# Mutating a nanobody against ribosomal protein L29

The target was the 50S ribosomal protein L29 of Sharpea azabuensis: MSMIDCINHKNSKERRRAELMSEMNNDIEALWSMQMRLRKTEASSDILVMLSRAREQISIERRKIVAEMNKGANNK

The starting binder was a nanobody of 116 residues: QVQLQESGGGLVQAGGSLRLSCVASGRSISKDLVVWFRQAPGKERKFVAAIVLGVTAYAESVKGRFTISRDNAKNTVHLQMNSLKPEDTAVYYCHSIDFRTGEEYWGKGTQVTVSS

The predicted pose of the binder on its target:
């Protein structure tokens, strides 16, 4: 595997991670928008709480990925 | 075209069980908010259970008796109904809300009748 192939492989992994992070951010925004819409329509409070829990669950996964990125950034 | 198809309704004695299925076609509902509603004759449509991603919610009247689940490989959401009561008698509707666009889809409904 050449030096250029190693660099491209690393960049591919970073690209996939960035796409996952972008997807998570989009999902959080979509859940928030959905929750705002449903609050105006007298939706059950159980549904509204569930949407908040789903956003929290994604936030936890996002924090794990950021922590992994910070470890990789130290290159130790 | 997106379609939702419910199945699994029917007549059952009190204390019995039924399993409803909502199968989607035309798009993936893996990220949708999927809600089961029910409507008895002459009454307003009422929330029963919902699922989004891996998180669930239930109306108080069905907690511990009903379970909602999702099978993304089959693009299907299920409602397992145990310990059925006459007051559970209703038409059950599957409702799906597109995660990105907010576009809403409804099934035609499936009748559940619980005899005493």
């Amino acid at each position: 595997m050449s030096m250029i192939d190693c660099i491209n492989h690393k960049n591919s992994k970073e690209r996939r991670r960035a796409e996952l992070m972008s997807e998570m951010n989009n999902d959080i925004e979509a859940l928030w928008s959905m929750q705002m819409r449903l609050r105006k329509t007298e939706a059950s409070s159980d549904i509204l709480v569930m949407l908040s829990r789903a956003r929290e669950q994604i936030s936890i996964e996002r924090r794990k990925i950021v922590a992994e990125m910070n470890k990789g950034a130290n290159n130790k | 075209q997106v379609q939702l198809q419910e199945s699994g309704g029917g007549l059952v004695q009190a204390g019995g069980s039924l399993r409803l299925s909502c199968v989607a076609s035309g798009r993936s509902i893996s990220k949708d908010l999927v809600v089961w509603f029910r409507q008895a004759p002459g009454k307003e449509r009422k929330f029963v259970a919902a699922i989004v991603l891996g998180v669930t919610a239930y109306a108080e009247s069905v907690k511990g008796r009903f379970t909602i689940s999702r099978d993304n490989a089959k693009n299907t959401v299920h409602l397992q109904m145990n310990s059925l009561k006459p007051e559970d008698t209703a038409v059950y509707y599957c409702h799906s809300i597109d995660f990105r666009t907010g576009e809403e889809y409804w099934g035609k409904g499936t009748q559940v009748t619980v005899s005493s």

The site was almost entirely helical. One stretch of the target presented acidic E23 and D27 alongside nonpolar A30, L31, M34 and L38, and another presented D46, I47, M50, R53 and A54. Initially, the nanobody's CDR1 and CDR3 loops mainly addressed the first stretch, and CDR2 and framework residue F47 the second. Both chains are numbered sequentially, without an antibody numbering scheme.

Each step mutated the template, meaning the best nanobody so far, and was compared with it. All structures and effects described here were predicted by modelling, and none was checked by experiment.

## V35->H/A57->M

This pair gave a poorer predicted binder and was discarded. V35 in CDR1 had rested against target I47, and A57 in CDR2 against target D46 and M50. The variant could not be placed reliably, perhaps because these close contacts left little room for a polar ring or a longer chain.

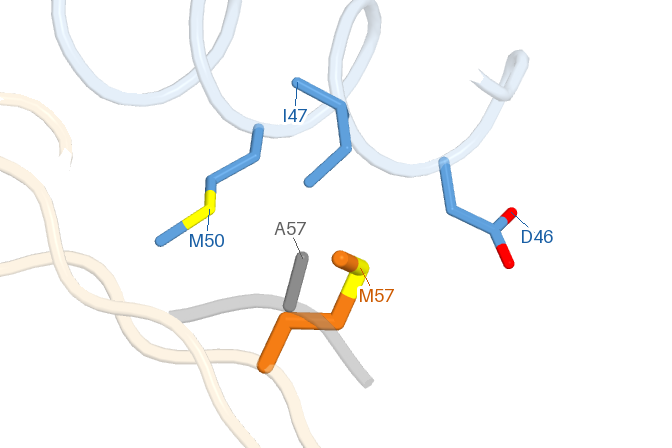
A57->M is shown with target D46, I47 and M50, with the old side chain in gray, the new one in orange and target residues in blue. Each close-up shows one of several predicted models, with close polar atoms joined by dashes; the text goes by what most predictions agree on, which may be fewer bonds.

## D98->N/F99->Y

Predicted affinity rose with these CDR3 mutations, and the variant became the template. Y99 kept phenylalanine's contacts with target D27, A30 and L31, reached M34 and added a hydrogen bond to D27. N98 made no persistent contact, but the nanobody's R100 gained a salt bridge to target D27. Removing a negative charge near an acidic surface may have contributed as much as the new hydroxyl.

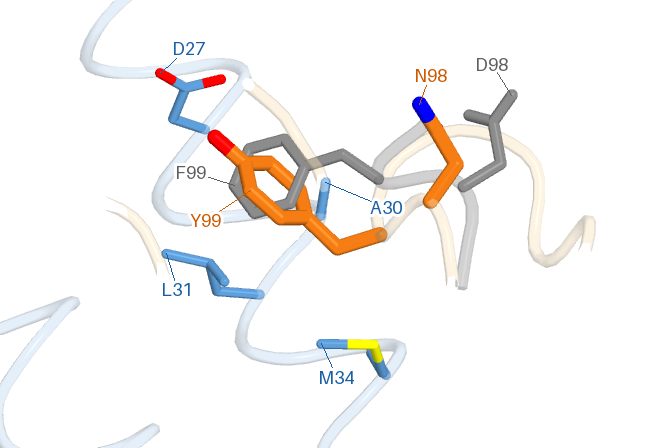
F99->Y and D98->N are shown with target D27, A30, L31 and M34.

## L53->I/Y99->F

Predicted affinity was essentially unchanged, so the template stayed. In CDR2, isoleucine met target I58 as leucine had. F99 lost the hydrogen bond to target D27 but kept the ring's other contacts, suggesting that the ring mattered more than its hydroxyl.

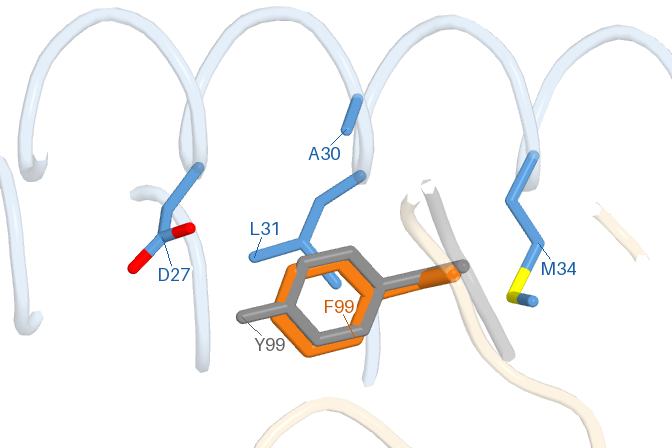
Y99->F is shown with target D27, A30, L31 and M34.

## T56->A/Y99->R

These mutations were expected to hurt considerably and were dropped. R99 covered the same target residues as tyrosine and formed a salt bridge with D27, while the nanobody's R100 lost its own. In CDR2, the backbone hydrogen bond from position 56 to target R53 disappeared. The new charge pair thus replaced an existing one, possibly at the cost of a flat ring's fit.

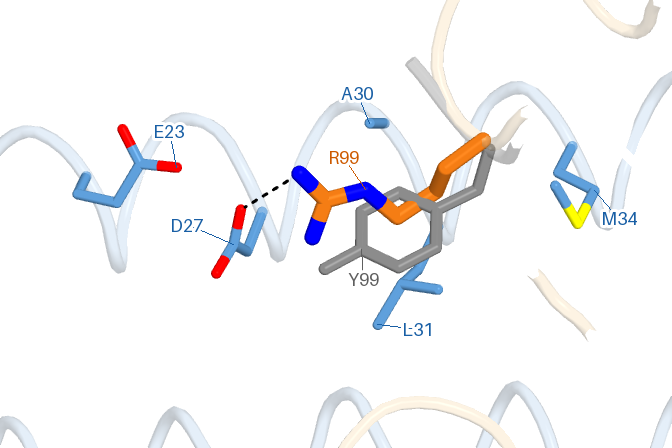
Y99->R is shown with target E23, D27, A30, L31 and M34.

## T56->L/Y99->Q

The result was a much poorer predicted binder, also rejected. Q99 retained only target A30, and L56 merely grazed target M50, without the bond to R53. The nanobody also lost the R100 salt bridge and the L53 contact, although I97 gained target L38. Flexible, polar glutamine was probably a weak substitute for a ring on this partly nonpolar patch.

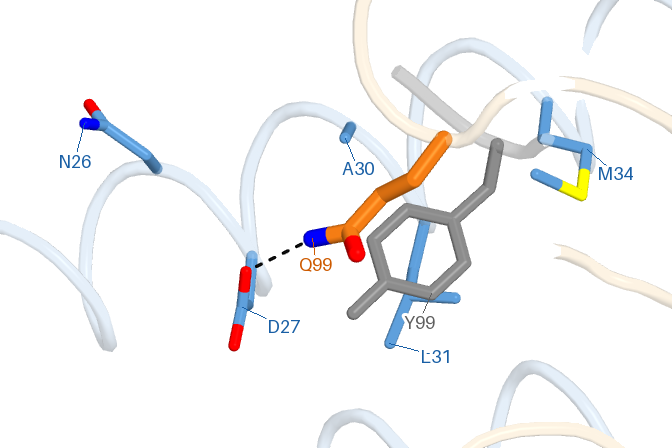
Y99->Q is shown with target N26, D27, A30, L31 and M34.

## S30->I/G54->Q

This variant was a better predicted binder and replaced the template. I30 in CDR1 had no lasting contact, and Q54 in CDR2 only brushed target Q57, so their own contacts explained little. Elsewhere, the nanobody's K31 settled against target D27, while R100 reached target N26 and hydrogen bonded to the E23 backbone. A shift in the loops may have been responsible.

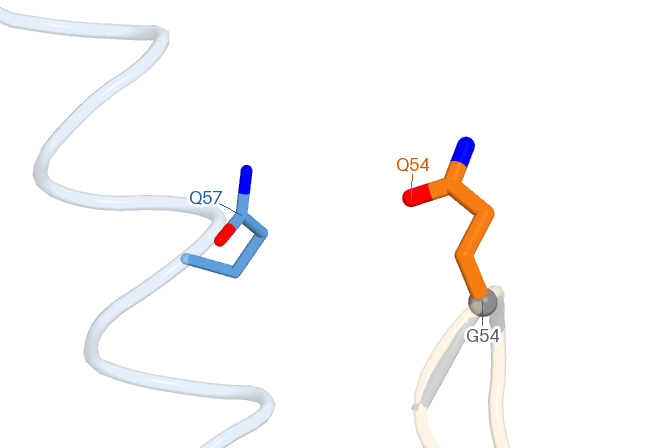
G54->Q is shown with target Q57.

## A50->I/R100->K

Predicted affinity fell sharply, and the template was kept. A50 in CDR2 had lain against target M50, while R100 had engaged target E23, N26 and D27. No dependable binding geometry emerged. Isoleucine may have crowded the methionine, and lysine, although still positive, offers fewer hydrogen bonds than arginine.

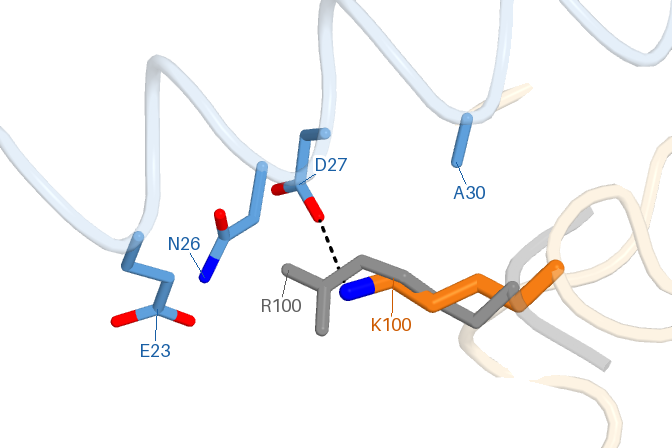
R100->K is shown with target E23, N26, D27 and A30.

## L33->F/I97->L

The pair was expected to hurt binding badly and was set aside. L33 in CDR1 and I97 in CDR3 had both touched target M34, and the variant's placement was uncertain. Since both replacements remained hydrophobic, size or shape was the likelier problem.

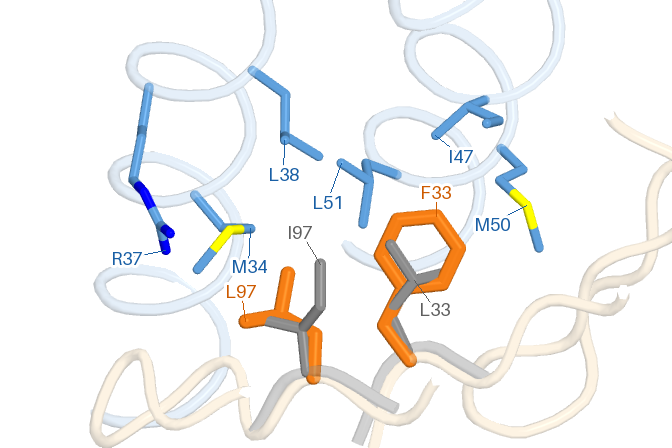
L33->F and I97->L are shown with target M34, R37, L38, I47, M50 and L51.

## Y99->V/R100->N

This was a far poorer predicted binder and was not retained. V99 reached only target A30 and M34, and N100 scarcely met A30. The hydrogen bonds and salt bridges from these positions to target E23 and D27 were gone, suggesting that the shorter side chains could not span the patch.

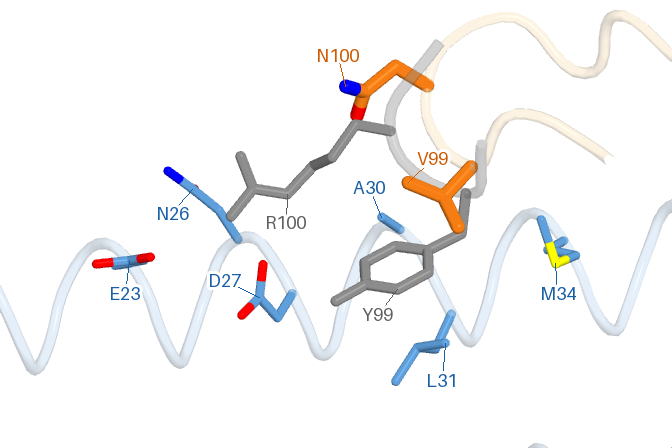
Y99->V and R100->N are shown with target E23, N26, D27, A30, L31 and M34.

## L33->F/V55->A

A large fall in predicted affinity ruled out this variant. F33 touched target M50 as well as M34, and A55 in CDR2 kept valine's partners, target M50, R53 and A54. However, the nanobody's K31, V35 and F47 lost packing against target D27, I47 and S44, respectively, although A57 gained target I47. The larger ring may have displaced the surrounding surface.

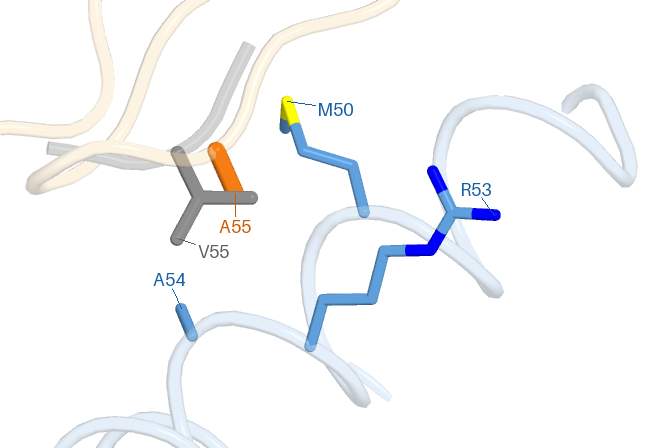
V55->A is shown with target M50, R53 and A54.

## A50->N/I51->L

These CDR2 mutations gave a much poorer predicted binder and were abandoned. A50 had sat against target M50, which I51 hardly touched, and modelling found no convincing arrangement for the variant. Asparagine may have been too large or too polar for that contact.

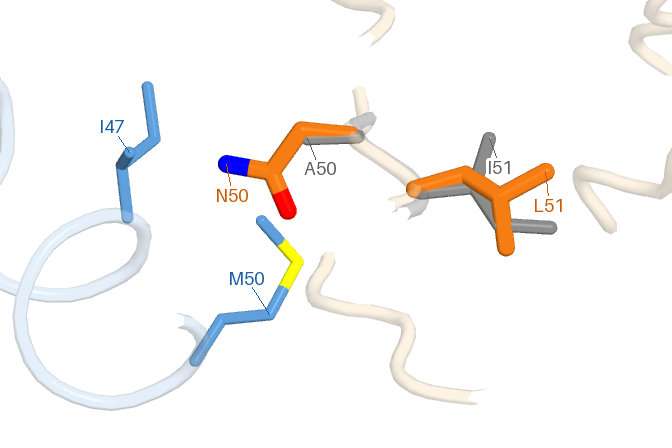
A50->N and I51->L are shown with target I47 and M50, with the variant superimposed on the earlier design's pose.

## A50->V/Y58->Q

Predicted affinity dropped steeply, leaving the template in place. V50 still met target M50, Q58 in CDR2 lost tyrosine's marginal contact with target D46, and R100 left target N26. These modest changes did not explain the size of the drop, although every larger residue tried at nanobody position 50 had accompanied a loss.

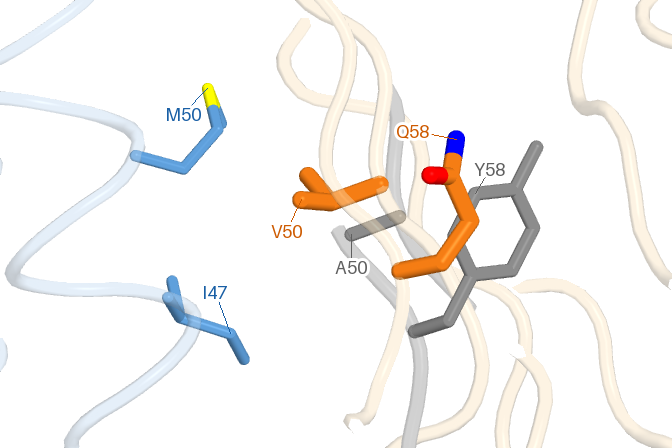
A50->V and Y58->Q are shown with target I47 and M50.

## V55->G/Y58->W

These mutations were expected to hurt substantially and were not kept. W58 remained peripheral, like tyrosine, whereas G55 lost target R53 and A54 and only skimmed M50. The neighbouring T56 lost its backbone bond to target R53, and K31 its packing on target D27. Removing valine plausibly both uncovered the helix and loosened CDR2.

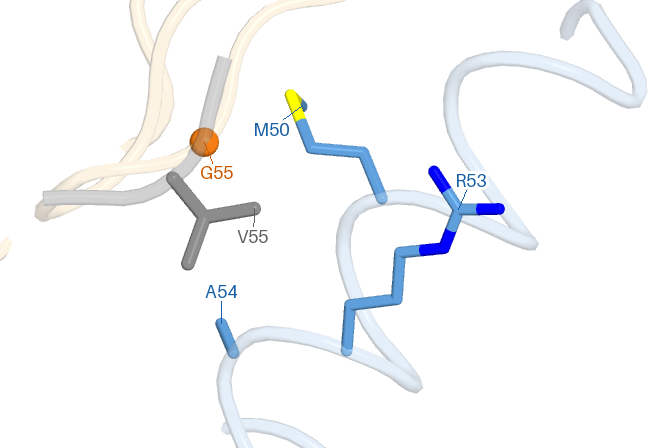
V55->G is shown with target M50, R53 and A54.

## L33->P/L53->A

The variant was a far poorer predicted binder and was discarded. The two leucines had contacted target M34 and I58, respectively, and without them no reliable complex was obtained. Both replacements reduced nonpolar surface, and proline may also have distorted the CDR1 backbone.

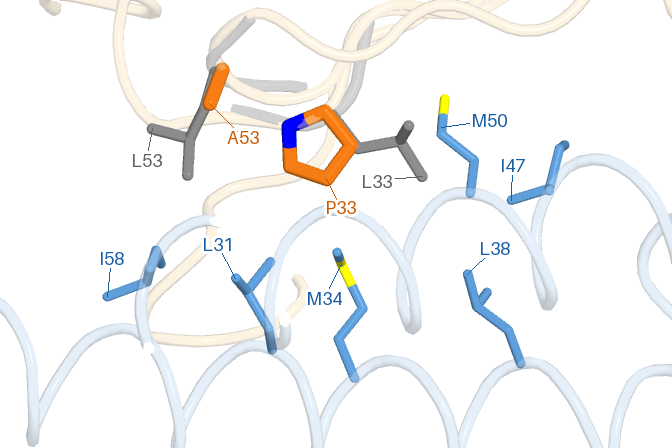
L33->P and L53->A are shown with target L31, M34, L38, I47, M50 and I58, with the variant superimposed on the earlier design's pose.

## Y99->F/R100->H

This pair was expected to help and was adopted as the template. F99 kept the ring contacts but lost its hydrogen bond. H100 gave up arginine's salt bridges and its bond to the target E23 backbone, instead lying against target N26, D27 and A30 and hydrogen bonding to D27. The nanobody's K31 gained a salt bridge to target E23. Since Y99->F had appeared earlier in a neutral pair, histidine was the likelier source of the gain, though it was never tested alone.

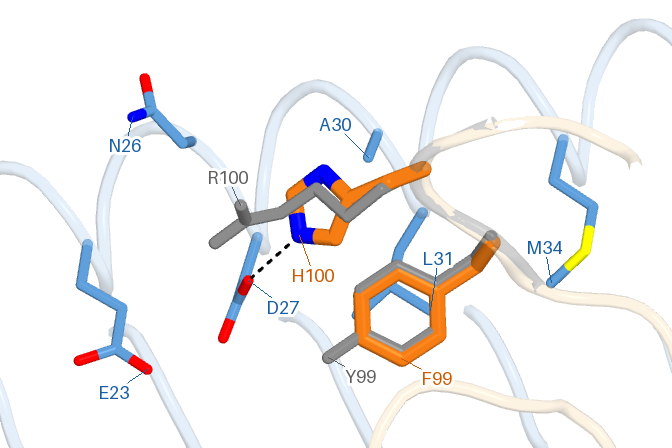
Y99->F and R100->H are shown with target E23, N26, D27, A30, L31 and M34.

## V52->Y/T56->V

Predicted affinity fell markedly, and these CDR2 mutations were rejected. V52 had touched target M50, and T56 had bonded through its backbone to target R53. The variant had no well-defined position on the target. Tyrosine may have been too bulky, and threonine's hydroxyl may have helped shape the loop.

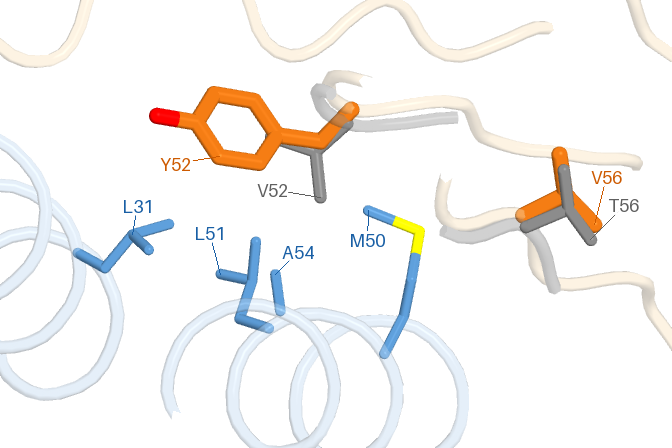
V52->Y and T56->V are shown with target L31, M50, L51 and A54.

## L53->F/G102->E

These mutations made little difference to predicted affinity and were not carried forward. F53 kept the contact with target I58. In CDR3, E102 reached target M34 and formed a salt bridge with R37, which glycine had only grazed. The cost of removing water from the charges may have offset their attraction.

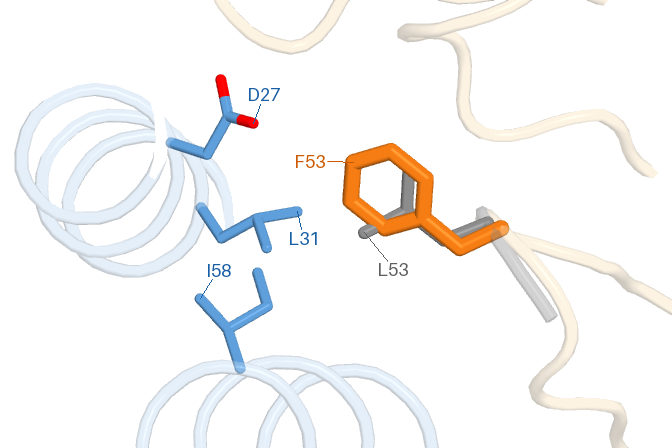
L53->F is shown with target D27, L31 and I58.

## The resulting design and what the target favored

The best design carried S30->I/G54->Q/D98->N/R100->H, with position 99 restored to phenylalanine: QVQLQESGGGLVQAGGSLRLSCVASGRSIIKDLVVWFRQAPGKERKFVAAIVLQVTAYAESVKGRFTISRDNAKNTVHLQMNSLKPEDTAVYYCHSINFHTGEEYWGKGTQVTVSS

It was a far better predicted binder than the starting nanobody, and its interface was modelled with confidence.

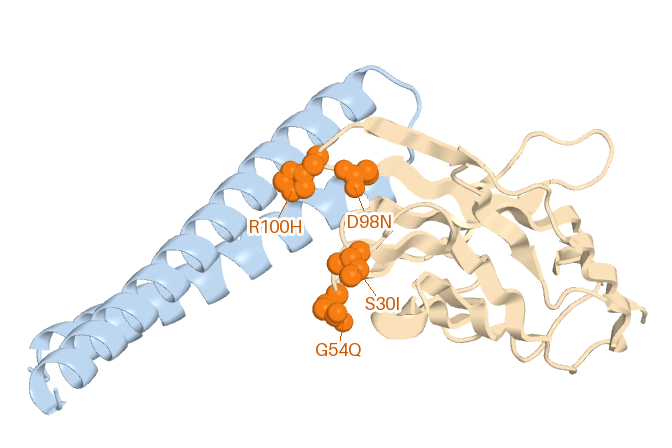
The whole final complex is shown with the target in pale blue, the binder in pale orange and side chains that differ from the start as orange spheres.

Because mutations came in pairs, preferences at individual positions remain inferences. Over target D27, A30, L31 and M34, the predictions favored an aromatic ring at nanobody position 99, either phenylalanine or tyrosine. Beside it, they favored histidine at 100 hydrogen bonding to target D27, with K31 pairing with target E23 and D27.

Around target M34, I47 and M50, the predictions favored retaining the nanobody's compact nonpolar surface of L33, V35, A50, V52, V55 and A57, flanked by F47 and by T56 with its backbone bond to target R53. Nanobody position 53 tolerated leucine, isoleucine or phenylalanine against target I58.

The models argued against enlarging nanobody residues 33, 50, 52 or 57, shrinking V55, replacing T56 or removing the ring at 99. An added salt bridge did not guarantee higher predicted affinity, and preserving the close nonpolar fit appeared to matter more.